# Nanobody design against a P27 family phage terminase small subunit

The target is the P27 family phage terminase small subunit from Coriobacteriia, possibly a single domain of it: MPPTKPPGIARDAFKSAKWDELTQGRNFTMSDMPVLALLVQWYAVVQRCIDDMSDAGGQVAYQNDMGDLKALPQIGIMKQASAEIRQLNKQLGINDEAGRRPPLAARPSSSPS

The starting nanobody, numbered sequentially along its chain, is: EVQLVESGGGLVQAGGSLRLSCAASGFTSSHYLMTWYRQAPGKEREWVAAITSSGSTKYADSVKGRFTISRDNSKNTVYLQMNSLKPEDTAVYYCNVLLLTSSGNLENYWGQGTQVTVSS

Here is the predicted structure of the unmutated complex.
């Protein structure tokens, strides 16, 4: 049985889809739900920044004399969101390649802890 | 290793068409901004078109109505369809991706560039 989405997440198509993606094949406890909700909100911040950079003035970034992209304000926000997402992934046991929280059917008897 | 591979450049007469591809390998991401830039000799690099992971697109005024950026069902590949090409479109075209990895890392990559030459 999948965990119940908070109303603010359920009403937003992007957040709802991200919640489903994060919870599919994973078994979260009730104590994970506020952290999972916050993780979804940070992903929404990233997506908003990506879309805003695409729309704002027609440019994503400009390049300085050294070939580096100069940061738009959204880049700073995305860097913070990236840091928060990594922290929350660690708290939830989500791994970028294999997942540290395997599907319930494959887990040993150590849940909950 | 993450790599961006551009292809599809070449020599074409004015009024012709080319389709550029930018294939990213070494990662999977659902959160990205893919941008095409171009640089003609002696000029500054300028952005051309952008597409986001949500499907939003944006174009520079100089290419609106002639160029179309798109993403196909094979993940991590973005196209730039260039129609009604003009000599002023002659440049090296670069793709750039800004992405958030599944682990939450924010990463930025450039391709090597592909030459587009439009003869008058």

All structures and binding changes described here are computed predictions, with none measured in the lab.

## 1. S103P+N108A

Both mutations fall in the binder's CDR3, where Ser103 hydrogen bonds to target Asp96 and Asn108 has no lasting contact. The pair is predicted to diminish binding sharply, and the starting design stays. The variant has no reliable placement on the target. Proline removes a hydroxyl and constrains the loop, but its effect cannot be separated from the alanine's.

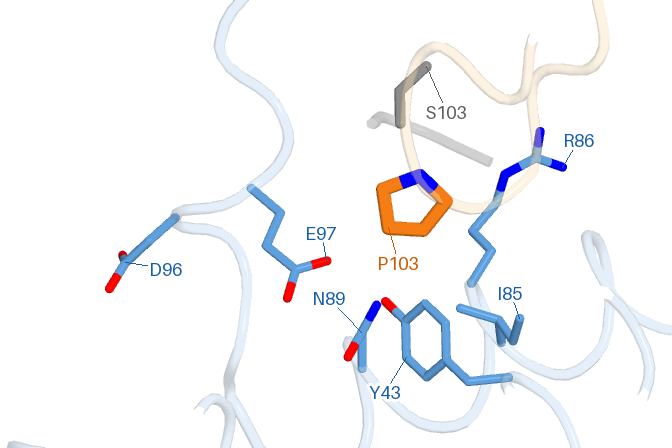
S103P near target Arg86, Asn89 and Asp96, with the old side chain gray, the new one orange and target residues blue. In every panel, a dashed line is a polar contact in that particular model; the text goes by what most predictions agree on, which may be fewer bonds.

## 2. L33N+S102T

The binder's Leu33, in CDR1, rests against target Met53 and Ser54, while its Ser102, in CDR3, grazes target Tyr43 and Asn89. Predicted binding falls steeply, so neither mutation is kept. With no dependable complex to inspect, one plausible explanation is that a polar amide replaces leucine poorly beside a greasy methionine.

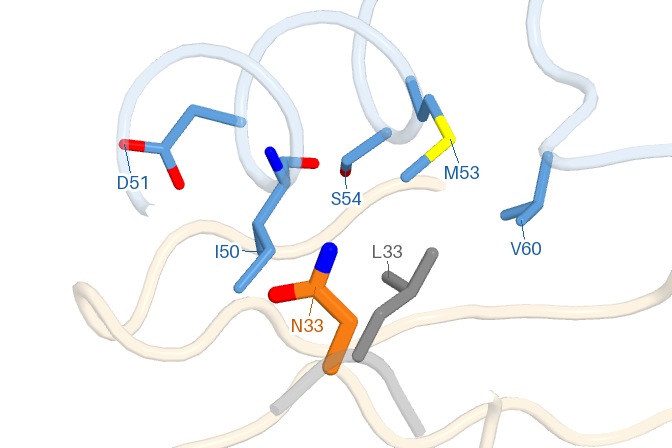
L33N, laid onto the earlier pose, with target Ile50, Met53 and Ser54.

## 3. S54Y+L98N

In the binder, CDR2's Ser54 hydrogen bonds to target Asp51, and CDR3's Leu98 lies against target Met53 and Met78. These mutations are expected to diminish binding greatly and are dropped. The binding mode becomes uncertain. Either could be responsible: tyrosine may be too long to make serine's bond, and asparagine offers the methionines little hydrophobic surface.

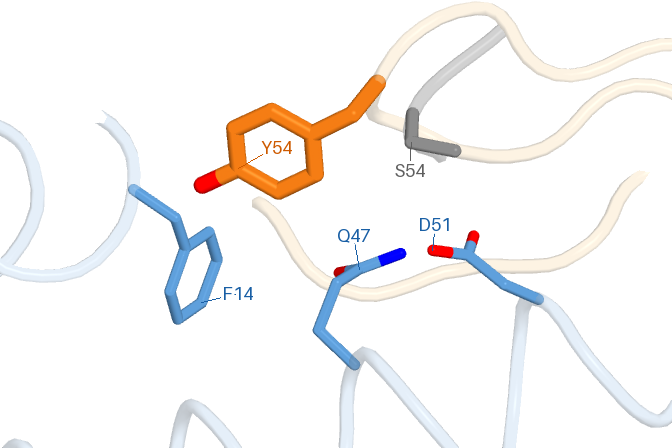
S54Y with target Phe14, Gln47 and Asp51.

## 4. S53D+S56I

In the binder's CDR2, Ser53 hydrogen bonds to target Gln47, and Ser56 only brushes target Asp51 and Ser54. Together the mutations are predicted to boost binding, and the variant becomes the best design so far. The binder's Asp53 keeps the Gln47 bond, though near the like charge of Asp51, and its Ile56 settles against Asp51. The larger isoleucine may bury surface that serine left open, but this step does not isolate it.

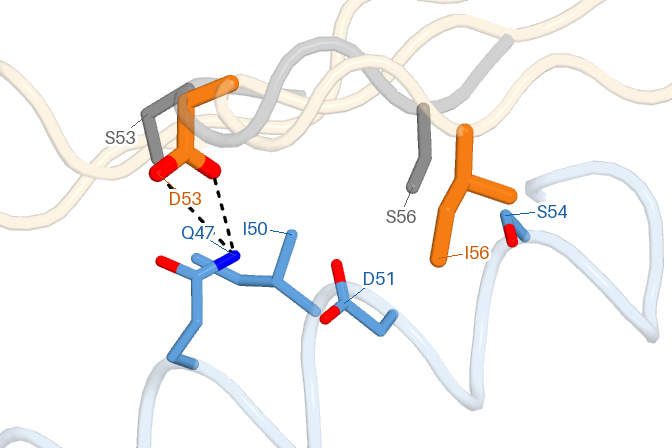
S53D+S56I with target Gln47, Ile50, Asp51 and Ser54.

## 5. L33P+L98F

The binder's Leu33 now makes light contact with target Ile50, Met53 and Ser54, and its Leu98 still meets target Met53 and Met78. A large loss of binding is predicted, leaving the step 4 design in place. No trustworthy arrangement emerges. Proline could distort the strand leaving CDR1, or the phenyl ring could crowd its neighbors.

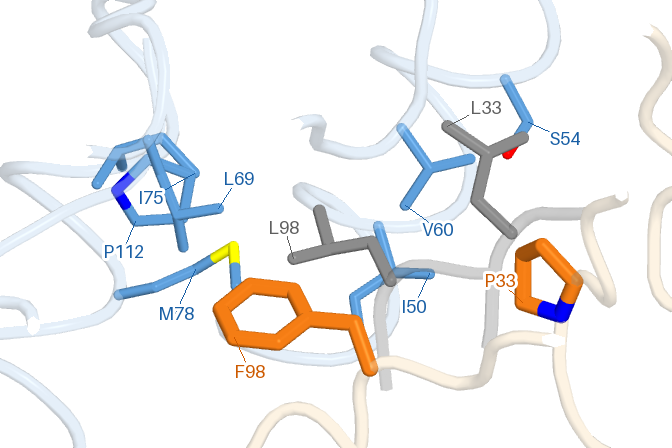
L33P+L98F with target Ile50, Ser54, Ile75 and Met78.

## 6. Y32I+N108Y

The binder's Tyr32, in CDR1, skims target Ile50, and its Asn108 now leans on target Gln63. This combination is predicted to diminish binding severely and is discarded. The nanobody's position is unresolved, so contacts cannot show whether removing one ring or adding the other is the problem.

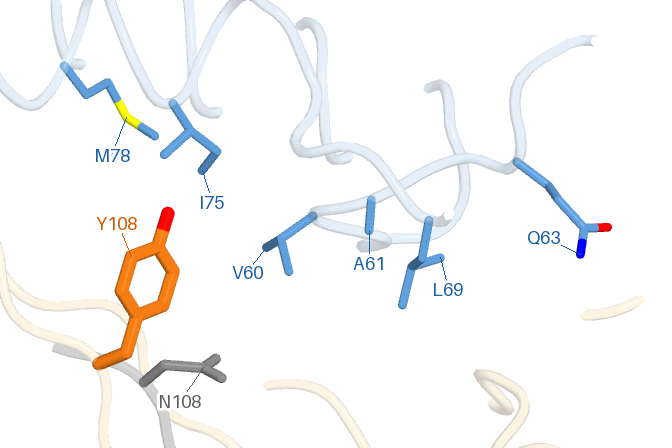
N108Y with target Val60, Ala61 and Gln63.

## 7. L98F+N105Y

Phenylalanine again replaces the binder's Leu98 beside target Met53 and Met78, this time with a mutation at CDR3's Asn105, which lightly touches target Ser82 and Arg86. The prediction is a boost in binding, and both mutations carry forward. The binder's Phe98 keeps the methionines and also reaches target Leu69 and Ile75. Its Tyr105 lies against Arg86, and its Leu106 gains contact with Ser82. Aromatic rings suit both methionine and arginine, so either may help. Since Phe98 fits here, L33P is the likelier cause of the loss in step 5.

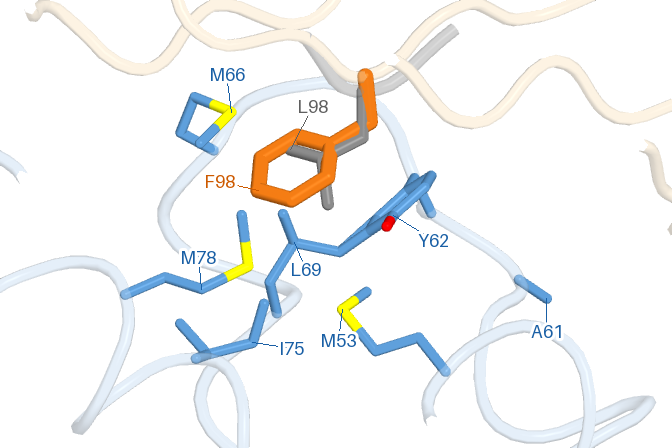
L98F with target Met53, Leu69, Ile75 and Met78.

## 8. Y105W+Y109F

The binder's Tyr105 sits against target Arg86, while its Tyr109, also in CDR3, makes no persistent contact. Predicted binding is essentially unchanged, and the step 7 design remains. In a shifted pose, the binder's Trp105 touches target Arg86, Arg101 and Pro102 and hydrogen bonds to the backbone of target Arg100; its Phe109 stays clear. The added contacts may be worth little if that stretch of the target is flexible.

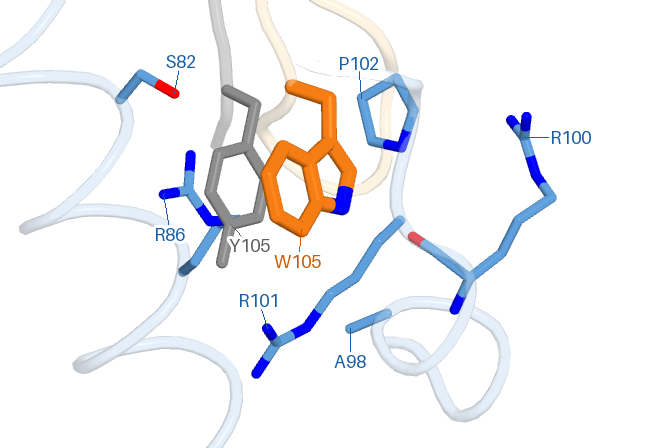
Y105W with target Arg86, Arg100, Arg101 and Pro102.

## 9. S103P+Y105D

The binder's Ser103 now just reaches target Arg86 and Asn89, and its Tyr105 covers Arg86. The pair is predicted to diminish binding and is set aside. The binder's Asp105 forms a salt bridge with Arg86, and its Pro103 grazes target Ile85, Arg86 and Asn89. However, the pose moves and binder Gly104 loses its backbone hydrogen bond to Arg86. An exposed salt bridge may not repay the loss of a ring and that bond. Proline, also present in step 1, may itself strain the loop.

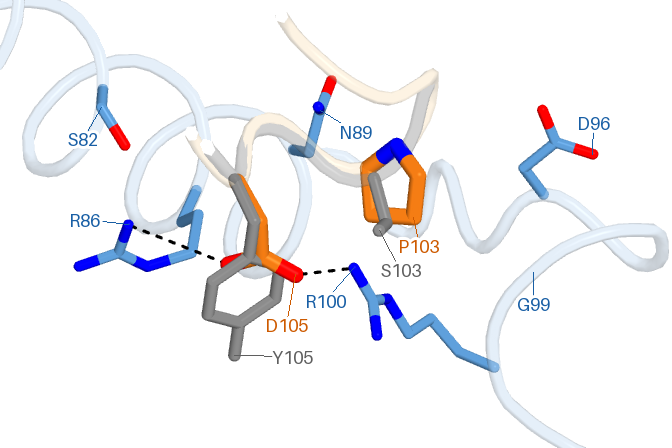
S103P+Y105D with target Ser82, Arg86 and Asn89.

## 10. D53S+L100I

The binder's Asp53 bonds to target Gln47, and its Leu100, in CDR3, nestles among target Tyr43, Val46 and Ser82. The mutations leave predicted binding about level and are not adopted. The binder's Ser53 keeps its bond without the charge repulsion, while its Ile100 retains Val46 and Ser82 but loses Tyr43 as the pose shifts. Both may be tolerated, or small effects may cancel.

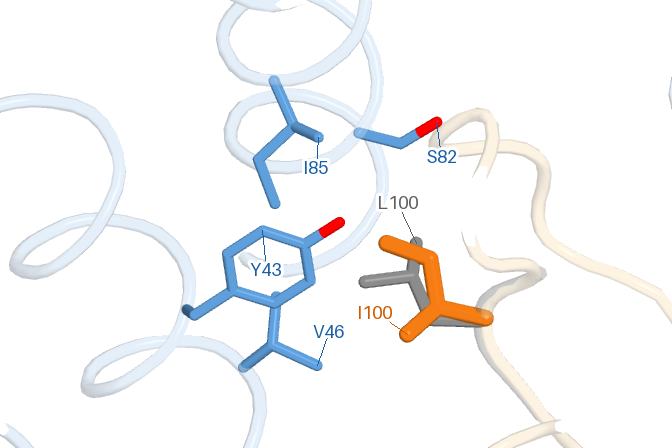
L100I with target Tyr43, Val46, Ser82 and Ile85.

## 11. M34V+T52S

The binder's Met34, in CDR1, has no stable target contact. Its Thr52, in CDR2, touches target Ile50 and hydrogen bonds to target Asp51. Binding is predicted to get a boost, making this the best design so far.

The binder's Ser52 keeps those contacts, fits against Asp51 and adds a backbone hydrogen bond to target Ser54. As the pose shifts, binder Ile56 gains its own backbone bond to that serine and contacts both it and target Asp55. Binder Lys58 gives up its contact with the serine and a salt bridge to Asp55. Removing threonine's methyl may let CDR2 sit closer to the helix, though binder Val34, still away from the target, could contribute indirectly.

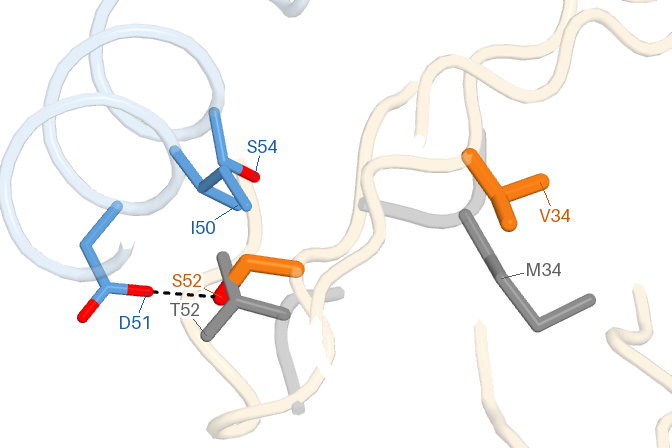
M34V+T52S with target Ile50, Asp51 and Ser54.

## 12. A50V+S52G

In the binder's CDR2, Ala50 abuts target Gly57, and Ser52 engages target Ile50, Asp51 and Ser54. Predicted binding is diminished, so the step 11 design holds. The binder's Val50 meets target Ser54 instead, and its Gly52 keeps only the backbone bond. In the altered pose, binder Leu33 and Asp53 gain packing contacts, but binder His31 and Asp53 both lose hydrogen bonds to target Gln47. The missing hydroxyl and the bulkier valine could each unsettle this polar network.

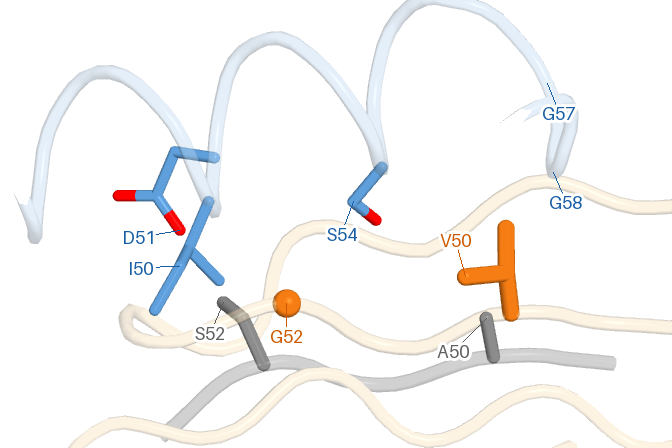
A50V+S52G with target Ile50, Asp51, Ser54 and Gly57.

## 13. S52G+G104P

The binder's Ser52 bonds to target Asp51 and Ser54, and the backbone of its Gly104, in CDR3, bonds to target Ser82 and Arg86. This step is predicted to diminish binding drastically, and it is not retained. No convincing complex forms. Because S52G accompanied a smaller loss in step 12, suspicion falls on proline, which lacks a backbone NH and cannot adopt many of glycine's conformations.

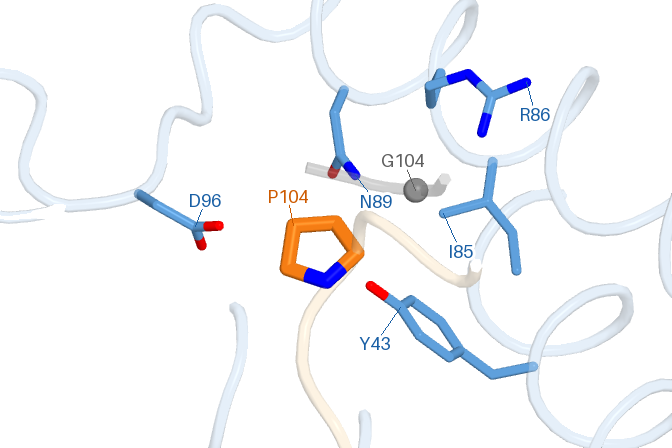
G104P with target Ile85, Arg86 and Asn89.

## 14. D53S+S102E

The binder's Asp53 hydrogen bonds to target Gln47, and its Ser102 now rests on target Asp96. Little changes in predicted binding, and the best design so far stands. The binder's Ser53 preserves the bond, while its Glu102 leaves Asp96 and skims target Tyr43 and Asn89. Together with step 10, this suggests that position 53 needs no charge and that Ile56 may account for the gain in step 4.

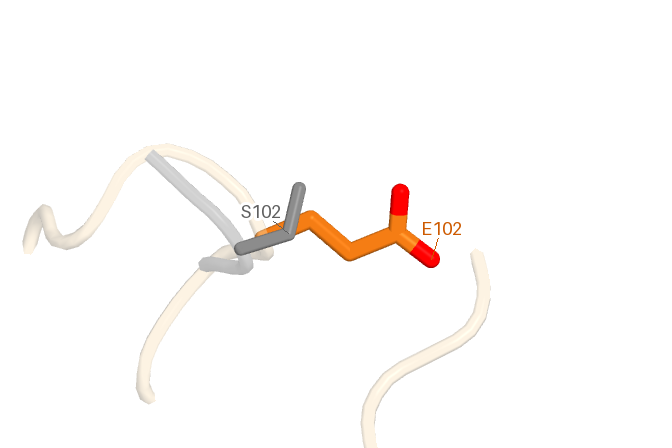
S102E, with the old binder laid onto the new pose and no target residue close enough to draw.

## 15. S54N+G104L

The binder's Ser54 bonds to target Asp51, and its Gly104 makes backbone bonds to target Ser82 and Arg86. The expected result is much diminished binding, and the variant is dropped. The binder's Asn54 keeps the Asp51 bond and touches target Gln47. Its Leu104 meets target Ile85 and Arg86, retaining only the Arg86 bond. The pose moves, and although binder Tyr37 gains a bond to the backbone of target Gly58, binder Leu100 loses target Tyr43, Val46 and Ser82. A side chain at 104 probably pries CDR3 away from the helices.

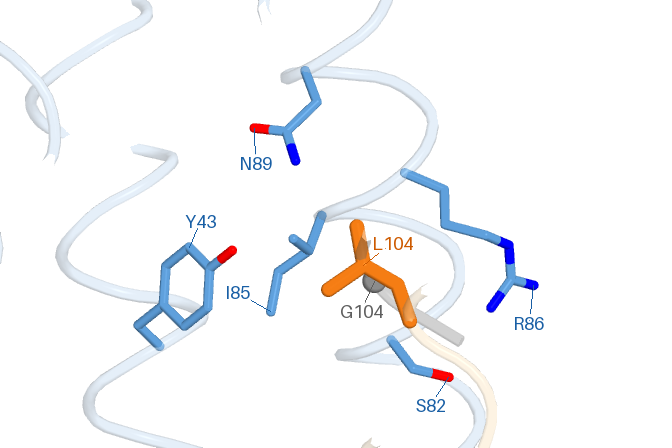
G104L with target Tyr43, Ser82, Ile85 and Arg86.

## 16. Y32F+D53E

The binder's Tyr32 is in slight contact with target Ile50, and its Asp53 bonds to target Gln47. Though conservative, the mutations are predicted to diminish binding and are left behind. The binder's Phe32 still brushes Ile50, but its Glu53 has no lasting contact. Glutamate may be too long for the Gln47 bond, although the lost tyrosine hydroxyl could also matter.

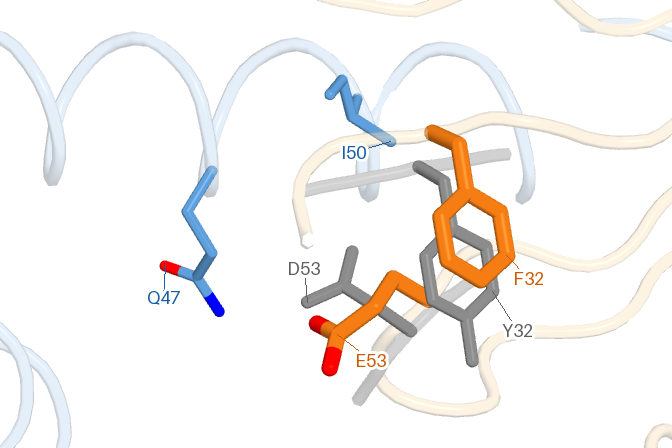
Y32F+D53E with target Gln47 and Ile50.

## 17. S30M+Y32I

In the binder's CDR1, Ser30 grazes target Lys18 and Gln47, and Tyr32 grazes target Ile50. Predicted binding declines, and neither mutation carries forward. The pose shifts, with binder Met30 just reaching target Glu21 and binder Ile32 still near Ile50. These faint contacts do not explain the loss; tyrosine may help to shape CDR1. The larger loss in step 6 hints that N108Y did additional harm there.

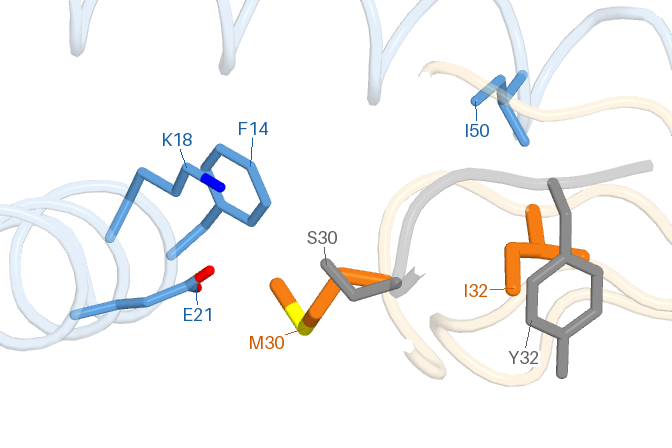
S30M+Y32I with target Phe14, Lys18, Glu21 and Ile50.

## 18. D53Y+S54N

The binder's Asp53 and Ser54 hydrogen bond to target Gln47 and Asp51, respectively. The pair is predicted to diminish binding and is not kept. The binder's Asn54 touches both residues and keeps the Asp51 bond, but its Tyr53 finds no steady partner, and its Phe98 loses target Ile75. As with glutamate, a longer side chain at 53 seems unable to make the Gln47 bond. The loss is smaller than in step 15, which supports G104L as the main problem there.

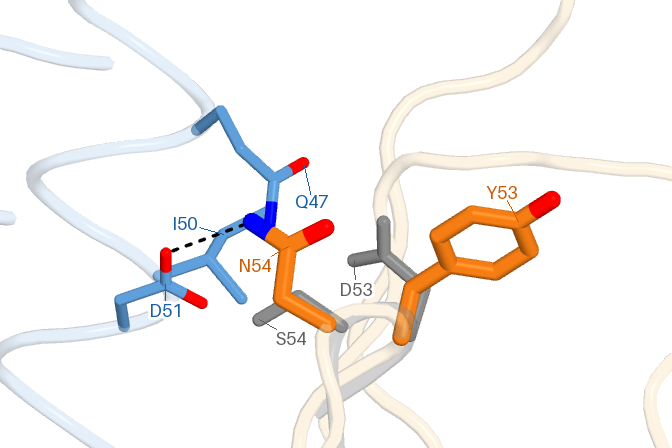
D53Y+S54N with target Gln47, Ile50 and Asp51.

## The final design

The best design overall comes from step 11 and carries M34V+T52S+S53D+S56I+L98F+N105Y. It is predicted to bind far better than the starting nanobody, with a confidently modelled interface.

Its sequence is: EVQLVESGGGLVQAGGSLRLSCAASGFTSSHYLVTWYRQAPGKEREWVAAISDSGITKYADSVKGRFTISRDNSKNTVYLQMNSLKPEDTAVYYCNVFLLTSSGYLENYWGQGTQVTVSS

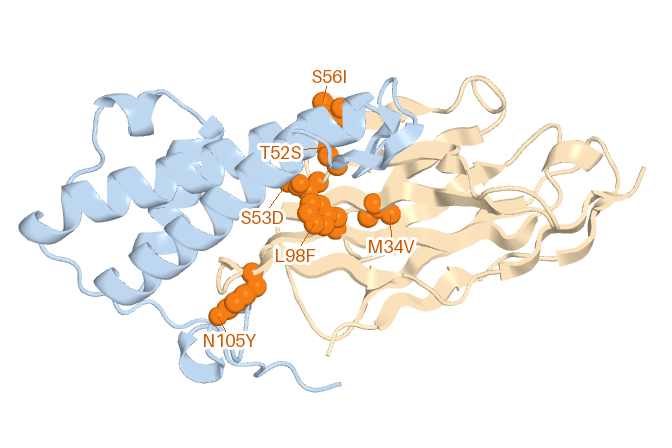
The final complex, with the target pale blue, the binder pale orange and side chains that differ from the start as orange spheres.

## What this target wants from a binder

Because the mutations come in pairs, preferences at single positions remain inferences. Along the helix bearing target Gln47 and Asp51, the predictions favor short, polar side chains: serine at binder positions 52 and 54, and aspartate or serine at 53, with binder Ile56 alongside. The binder's His31 adds hydrogen bonds to target Lys18 and Gln47 and contacts target Phe14 and Tyr43. Its Trp47, Ala50 and Lys58 border the target loop around Gly57.

Hydrophobic side chains are favored over the neighboring patches: binder Leu33 against target Met53, binder Phe98 against target Met53, Ile75 and Met78, leucine or isoleucine at binder position 100 against target Val46, and binder Leu106 against target Met78 and Lys79. Beside target Ser82 and Arg86, the predictions prefer glycine at binder position 104, followed by tyrosine or tryptophan.

In the binder, they argue against proline at 33, 103 or 104, asparagine at 33 or 98, glycine at 52, long side chains at 53 or 54, bulk at 104, aspartate at 105 and replacement of Tyr32. New contacts tend not to improve predicted binding when they come at the cost of the Gln47 hydrogen bonds or CDR3's close fit to the helices.